Mutating a nanobody against a DUF4325 domain-containing protein

The target was a DUF4325 domain-containing protein from Bacteroidota, or possibly one domain of it. The site comprised a stretch of beta strand and the helices and loops around it, and the binder was a 124-residue nanobody. All structures and outcomes described here were computed, and none was measured by experiment.

Target sequence: MIHLKVKDVIGTNLAVSTENGEKVYKEIEKNLNQGETVILDFYDISLIITAFLNAAIGSLFRDQKYTTKFLNENVLLKNIDSSDTQLFIEVINRAKEYFANKDFIDKNNQDSIYGKD

Starting nanobody: QVQLQESGGGLVQPGGSLRLSCAASGRTDSDTVAGWFRQAPGKGREFVASINLRKGDADYTDSVKGRFTISRDNAKNTMYLQMNNLKPEDTATYYCARATGIVIINNPRFYDHWGQGTQVTVSS

Predicted structure:
């Protein structure tokens, strides 16, 4: 298991750009491809916006390299302020809906973060 | 449906040890994370520890690192919290929980199933 501190990956406490989101995505992908489980830790991040989250996390669902089941089992989140919880939920659900409208792996994505077992 | 039952709580002196157990029954094959939370009177539920059920990797809140150990036995659908060097500030009701999907591991809102709680009291 690899503990990725977002602040250390992007070098700032402001998670506000797609470029920094892409850095986080690449670190997650690298560690997943090495067989590691990833905790993505938002400790000491003072601002998070949708553009960052789509690039960092939403893209994992969109690039179709991983099943939703695999991502659910191998990507964990930590230290997200309660005021940002809904933002994460919306980004993840929107990414899963995007896949539901495509030809491939949509049935594997029926287990959403707010969905049913 | 998943059902969770904690055991092992009790009264213990400072410096003592307790081992909590959380037995799960029902359909657990989609669970990804199990965790322990605690709640002292007048406070919200606080994250204590989590374990990745597939790989066994654990995470802890800072105040319990080096003193508490979370573990699981997937064959028995049971997880454990070994609590060593207990302090008065560890006094709380301890809850086990399980989650499916992507989880914010230290946010209780993301856990789908909860036990009823077991009391741990650390007092001289």
């Amino acid at each position: 298991m690899i503990h990725l501190k977002v602040k250390d990956v992007i070098g700032t406490n402001l998670a506000v750009s797609t470029e920094n989101g892409e850095k986080v995505y690449k670190e997650i992908e690298k560690n997943l491809n090495q067989g590691e489980t990833v905790i993505l830790d938002f400790y000491d991040i003072s601002l998070i916006i949708t553009a960052f989250l789509n690039a960092a996390i939403g893209s994992l669902f969109r690039d179709q390299k991983y099943t939703t089941k695999f991502l659910n089992e191998n990507v964990l989140l930590k230290n997200i302020d309660s005021s940002d919880t809904q933002l994460f939920i919306e980004v993840i659900n929107r990414a899963k809906e995007y896949f539901a409208n495509k030809d491939f792996i949509d049935k594997n994505n029926q287990d959403s973060i707010y969905g049913k077992d | 449906q998943v059902q969770l039952q904690e055991s092992g709580g009790g009264l213990v002196q400072p410096g003592g040890s307790l081992r909590l157990s959380c037995a799960a029954s029902g359909r657990t094959d989609s669970d990804t994370v199990a965790g322990w939370f605690r709640q002292a009177p007048g406070k919200g539920r606080e994250f204590v520890a989590s374990i990745n059920l597939r790989k066994g990797d654990a995470d802890y809140t800072d105040s319990v690192k080096g003193r508490f150990t979370i573990s699981r036995d997937n064959a028995k659908n049971t997880m454990y919290l070994q609590m060593n060097n207990l302090k008065p500030e560890d006094t709380a009701t301890y809850y086990c929980a399980r989650a499916t999907g992507i989880v914010i591991i230290n946010n209780p809102r993301f856990y789908d199933h909860w036990g009823q709680g077991t009391q741990v009291t650390v007092s001289s």

Residues are numbered sequentially along each chain, not by an antibody scheme. In the starting design, the nanobody's third binding loop, CDR3, lay along the target strand, with Val103 and Ile105 making main-chain hydrogen bonds to target Leu77. Binder Ile102, Ile104 and Phe110 supplied hydrophobic contacts nearby. CDR2 added salt bridges, from Arg54 to target Glu73 and from Asp59 to target Lys78, while CDR1 rested against target Asn72, Glu73 and Leu76. Each step mutated the best design so far and was judged against it.

Step 1. Ile104Tyr replaced a CDR3 side chain that lay against target Leu77 and Ile80. The prediction gave its effect on binding as strongly unfavorable, and isoleucine was kept. The mutant could not be placed reliably on the target, so its contacts were unknown. A rigid ring with a polar hydroxyl may have fitted this hydrophobic patch poorly.

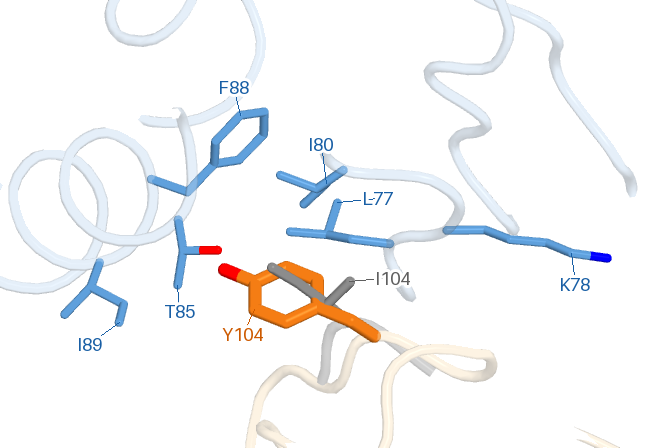
Ile104Tyr, with the old side chain in gray, the new one in orange, and target residues including Leu77, Ile80 and Phe88 in blue. In every panel, a dashed line is a polar contact in that particular model; a bond that most other predictions lack is treated as absent in the text.

Step 2. In CDR2, Asp57 touched target Met1 and was mutated to tyrosine. With Asp57Tyr made, binding was expected to be far poorer, so the mutation was dropped. No dependable structure of the complex emerged, leaving both added bulk and lost negative charge as possible causes.

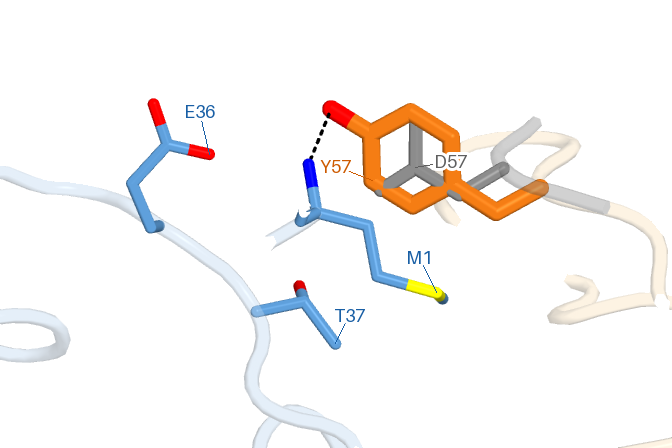
Asp57Tyr beside target Met1, Glu36 and Thr37.

Step 3. Asp57Met gave the same neighbor of target Met1 a flexible, nonpolar side chain. On this target it was a probable impairment, and a large one, so aspartate stayed. The bound arrangement was again uncertain. Since a ring and a flexible chain had both fared badly, the position seemed to prefer something short, polar or acidic.

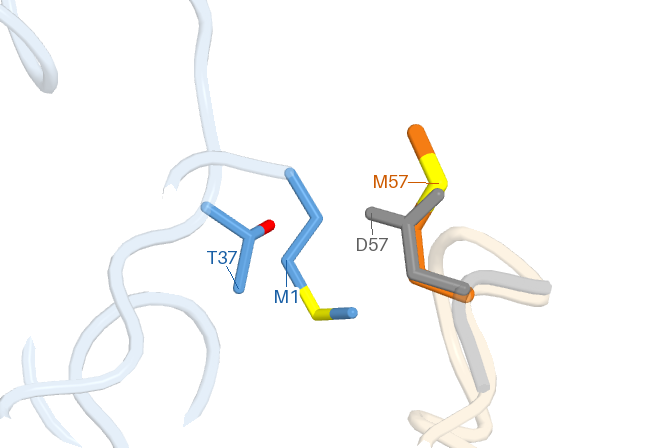
Asp57Met with target Met1 and Thr37.

Step 4. Asn106Asp exchanged an amide for a carboxylate in CDR3. The asparagine had leaned on target Lys78 and hydrogen-bonded to target Asn79, including its backbone. With aspartate swapped in, the nanobody ended up a stronger predicted binder, and the mutation was carried forward. Asp106 kept the Lys78 contact, but its bonding to Asn79 was limited to the backbone. Attraction to the positive lysine, gained with little change of shape, plausibly outweighed that loss, although no salt bridge was seen.

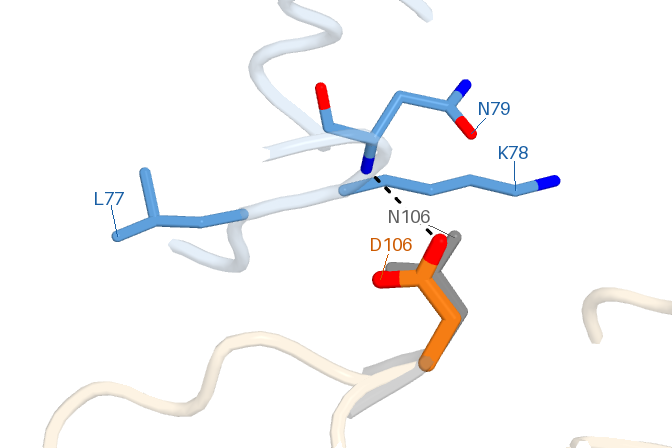
Asn106Asp alongside target Leu77, Lys78 and Asn79.

Step 5. Gly101Ile added a branched side chain where CDR3 had only grazed target Asn72. In modelled binding, the variant was severely impaired, and glycine was retained. Ile101 reached target Lys96, but a new contact need not be a gain. Glycine fits tight spaces and permits unusual backbone angles, and the loop may have depended on either property.

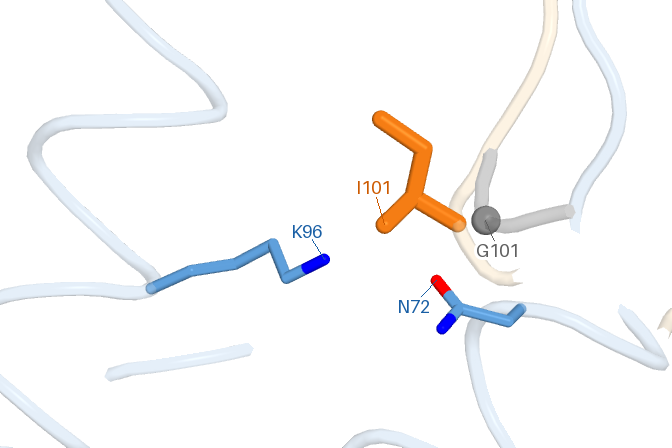
Gly101Ile near target Asn72 and Lys96.

Step 6. Gly101Ala added just a methyl group to the same glycine beside target Asn72. After this mutation the computed affinity was lower, and glycine again remained. Ala101 brushed target Asn72 and Lys96. Binder Ile102 traded packing against target Ile92 for Asn72, and binder Asp59 lost its packing against target Lys78. The milder penalty than with isoleucine suggested that even a small side chain disturbed the loop, and a larger one more so.

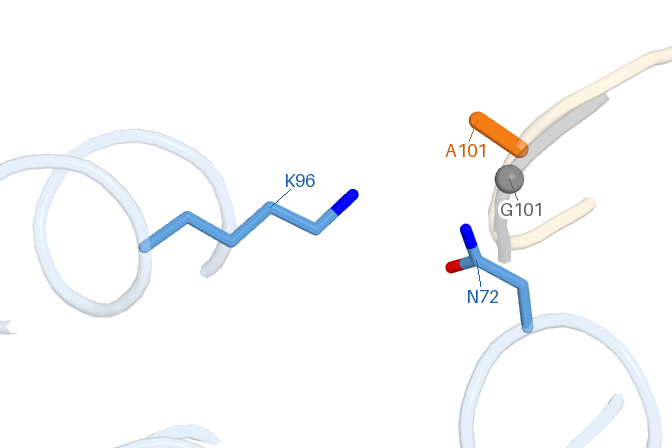
Gly101Ala near target Asn72 and Lys96.

Step 7. Asn52Thr altered a CDR2 residue that hydrogen-bonded to the backbone of target Glu73. Its predicted effect on binding was strongly favorable, and Thr52 joined Asp106 in the best design so far. The threonine lacked that hydrogen bond and made only glancing contact with target Thr37 and Leu76, so the contacts did not explain the gain. Its compact, beta-branched side chain may have helped to shape CDR2.

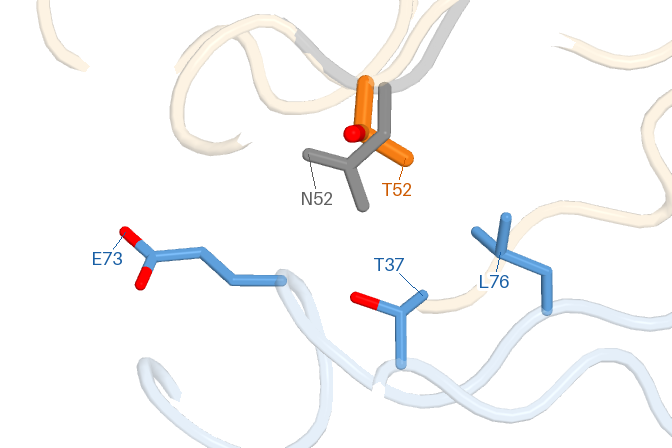
Asn52Thr among target Thr37, Glu73 and Leu76.

Step 8. Asp59Asn and Gly101Val were made together. Asp59 had lain against target Ile39 and formed a salt bridge with Lys78, while Gly101 had skimmed target Asn72 and Lys96. With both mutations, binding was expected to be much poorer, and neither was kept. Asn59 touched target Met1 instead, Val101 retained the faint contacts, and binder Thr100 gained a backbone hydrogen bond to target Asn72. The lost salt bridge may have mattered, but replacing Gly101 had already been costly alone, so the blame could not be divided.

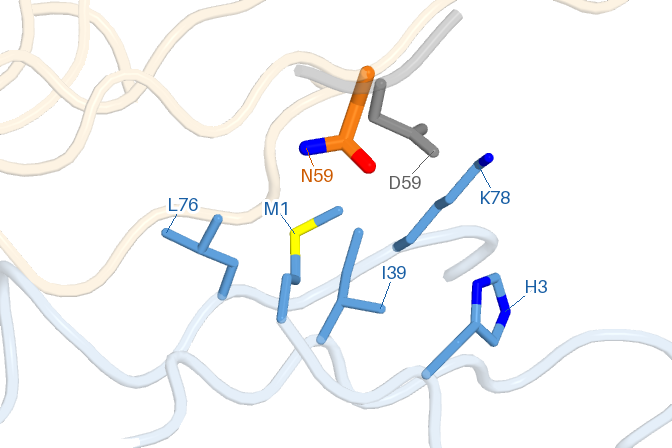
Asp59Asn with target residues including Met1, Ile39 and Lys78.

Step 9. Asp106Ser shortened and neutralized the residue that met target Lys78 and the backbone of Asn79. The result was a probable impairment, and aspartate stayed. Ser106 held no persistent contact with the target. Binder Ile105 also lost touch with target Lys78, while binder Lys65 came close to that like charge. This supported the inference that an acid at position 106 suited the target's lysine.

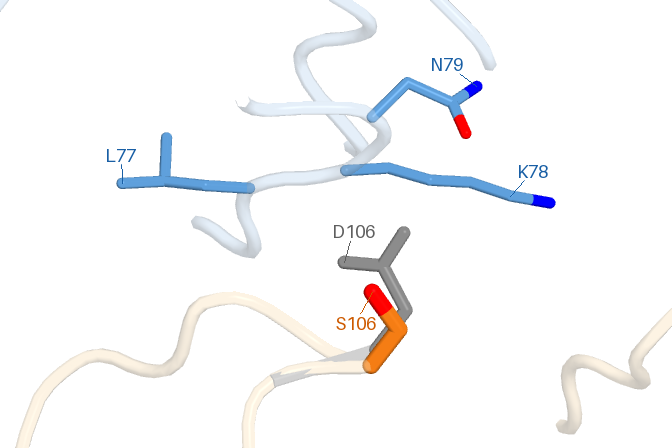
Asp106Ser alongside target Leu77, Lys78 and Asn79.

Step 10. Ile104Trp put the largest aromatic side chain where isoleucine had touched target Leu77 and Ile80. The swap left the nanobody a weaker binder in the prediction and was discarded. Trp104 preserved those contacts and extended to target Phe88 and Ile92, but binder Asn107 lost its hydrogen bond to target Thr85. Taken with the tyrosine result, this suggested that the patch accommodated a compact aliphatic group better than a ring.

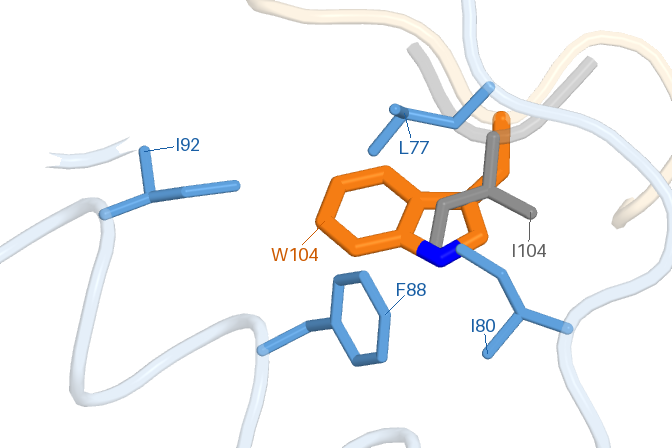
Ile104Trp among target Leu77, Ile80, Phe88 and Ile92.

Step 11. Arg109Leu removed a positive charge from a CDR3 position in light contact with target Thr85 and Gln86. In computed binding, the variant was essentially unchanged, and it was not adopted. Leu109 only grazed target Thr85 and Ile89. Probably neither side chain was buried enough to contribute much.

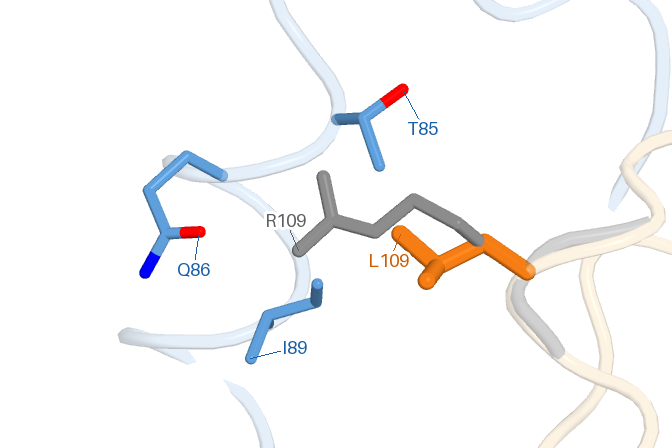
Arg109Leu near target Thr85, Gln86 and Ile89.

Step 12. Ile105Ala trimmed a side chain that rested on target Leu76 and Lys78 while its main chain paired with Leu77. Afterward the predicted affinity was far lower, and isoleucine was kept. Ala105 maintained the main-chain hydrogen bond but lost the packing. Binder Val33 and Val103 gained contact with target Leu76, and binder Ile102 traded target Ile92 for Leu71. Strand pairing apparently needed the support of a substantial hydrophobic side chain here.

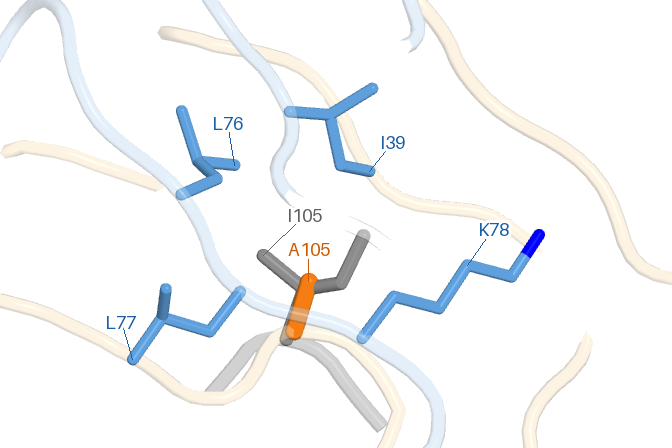
Ile105Ala facing target Ile39, Leu76, Leu77 and Lys78.

Step 13. Thr32Gln in CDR1 was combined with Ile102Pro in CDR3. Thr32 had contacted target Asn72 and Glu73; Ile102 had nestled among target Phe61, Val75, Leu77 and Ile92, with a backbone hydrogen bond to Asn72. With the pair in place, binding was expected to be comparable, and neither was carried forward. Gln32 touched target Lys69 and Glu73 and bonded to the Lys69 backbone. Pro102, which has no backbone amide hydrogen, lost its bond and lay against target Asn72 and Ile92. Binder Arg54 and Lys55 gained hydrogen bonds to target Glu73 and Thr37, respectively. Gains and losses may have cancelled.

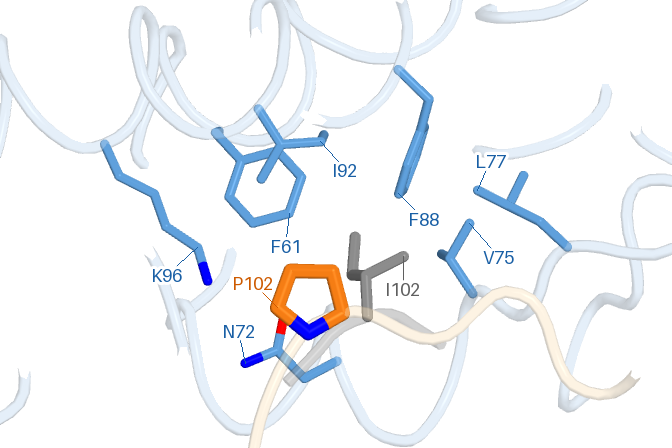
Ile102Pro with target residues including Phe61, Asn72, Leu77 and Ile92.

Step 14. Asp106Leu placed a nonpolar side chain where aspartate had engaged target Lys78 and Asn79. The computed effect on binding was highly unfavorable, so aspartate remained. No reliable placement of the nanobody was obtained. Leucine branches as aspartate and asparagine do but offers neither charge nor side-chain hydrogen bonds, so the position appeared to need polarity, preferably with a negative charge.

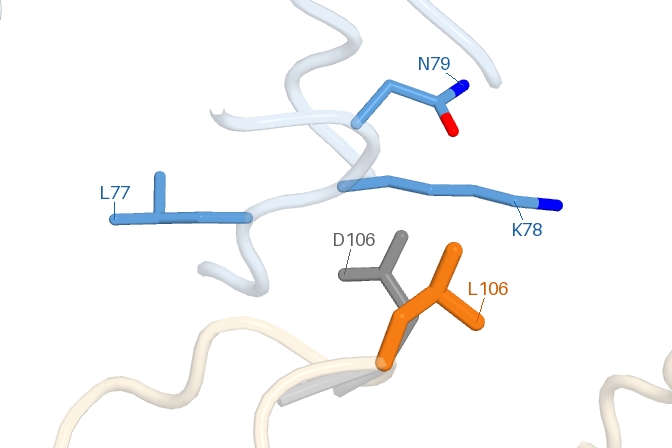
Asp106Leu alongside target Leu77, Lys78 and Asn79.

Step 15. Arg54Thr replaced the CDR2 arginine that formed a salt bridge with target Glu73. On this target the mutation was a probable wash, and arginine was left in place. Thr54 scarcely reached the glutamate. The bridge seemed to be worth little, as often happens when charged groups interact nearly as well with water.

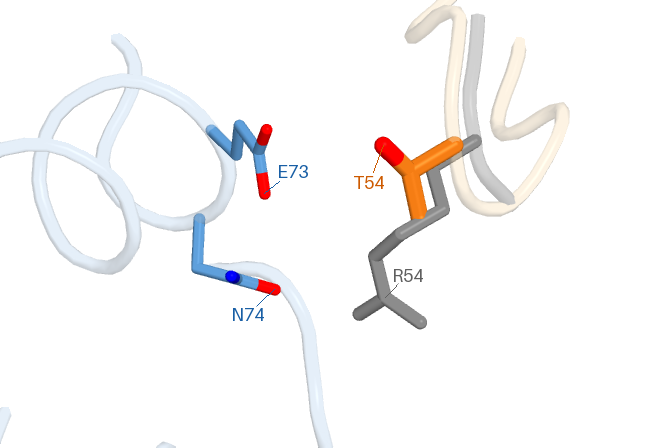
Arg54Thr beside target Glu73 and Asn74.

Step 16. Ile105Leu moved the branch point of the side chain lying on target Leu76 and Lys78. With leucine swapped in, the nanobody was predicted to bind much like the best design so far, which kept its isoleucine. Leu105 preserved the main-chain bond to target Leu77 and the contact with Leu76, and touched Ile39 in place of Lys78. An aliphatic group of the same size seemed an adequate substitute.

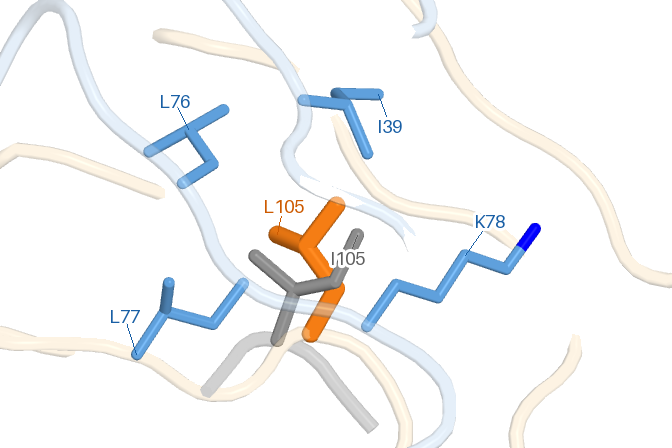
Ile105Leu facing target Ile39, Leu76, Leu77 and Lys78.

Step 17. Ile105Tyr introduced an aromatic ring at the same position over target Leu76 and Lys78. The variant was greatly impaired in modelled binding and was set aside. Tyr105 retained the main-chain bond and contacted target Ile39, Leu76, Leu77 and Lys78, so the contacts alone did not account for the loss. With alanine and leucine, the result suggested a preferred size that tyrosine exceeded.

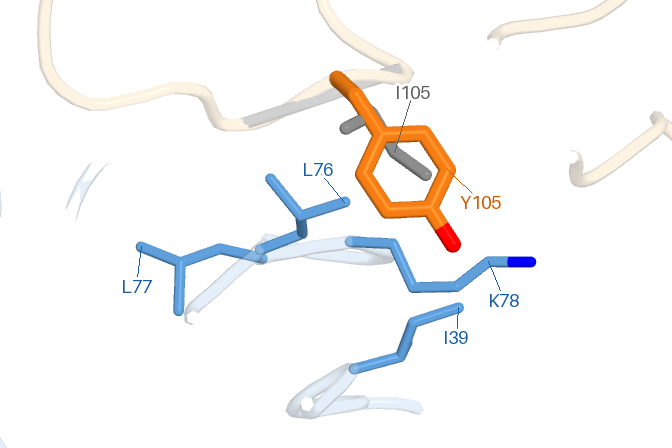
Ile105Tyr facing target Ile39, Leu76, Leu77 and Lys78.

Step 18. Ile102Leu was paired with Arg109Ser. Ile102 had touched target Phe61, Val75, Leu77 and Ile92 and bonded through its backbone to Asn72, while Arg109 had brushed target Thr85 and Gln86. After these mutations the predicted affinity was higher, and both were kept. Leu102 retained its predecessor's contacts except Phe61, Ser109 had no lasting target contact, and binder Asn107 lost its hydrogen bond to target Thr85. The contacts offered no clear explanation. Leucine may have fitted with less strain, or removing arginine may have helped, but neither mutation was tested alone.

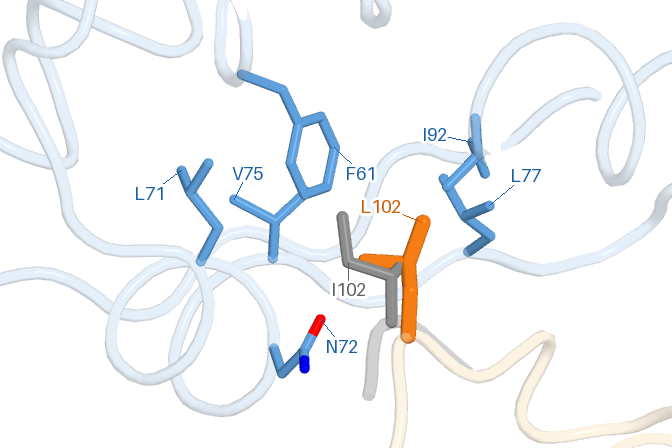
Ile102Leu with target residues including Asn72, Val75, Leu77 and Ile92.

The best design overall carried Asn52Thr, Ile102Leu, Asn106Asp and Arg109Ser. It was predicted to bind far better than the starting nanobody, and its interface was modelled with confidence.

Final nanobody: QVQLQESGGGLVQPGGSLRLSCAASGRTDSDTVAGWFRQAPGKGREFVASITLRKGDADYTDSVKGRFTISRDNAKNTMYLQMNNLKPEDTATYYCARATGLVIIDNPSFYDHWGQGTQVTVSS

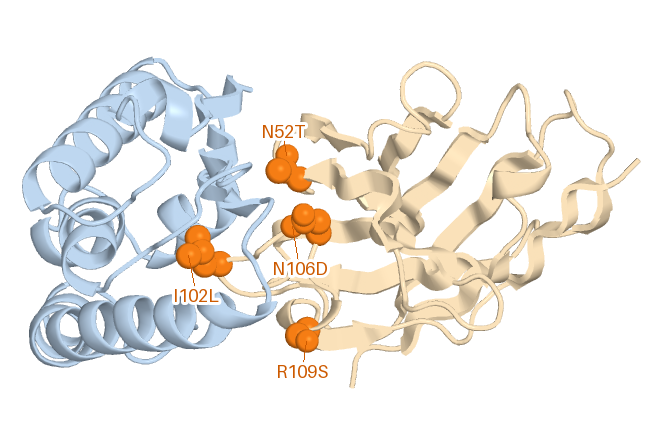
The final complex, with the target in pale blue, the nanobody in pale orange, and side chains that differ from the start as orange spheres.

For this target, the predictions favored a CDR3 that paired with target Leu77 through the main chain of binder residues 103 and 105 and surrounded that pairing with medium-sized aliphatic side chains. Isoleucine suited position 104, and isoleucine or leucine suited 105. Leucine at 102, facing target Val75, Leu77 and Ile92, did well in company with serine at 109. Binder Phe110 lay against target Thr85 and Ile89 but was never varied.

Around this core, the predictions preferred glycine at binder position 101, threonine at 52, and aspartate at 57 and 106. Binder Asp106 and Asp59 both met target Lys78, although Asp59 was never tested separately. The binder's arginines at 54 and 109 appeared dispensable. The changes to avoid were aromatic rings at 104 or 105, truncation at 105, any side chain at 101, and loss of the acid at 57 or 106. Matching size and charge generally counted for more in these predictions than adding contacts.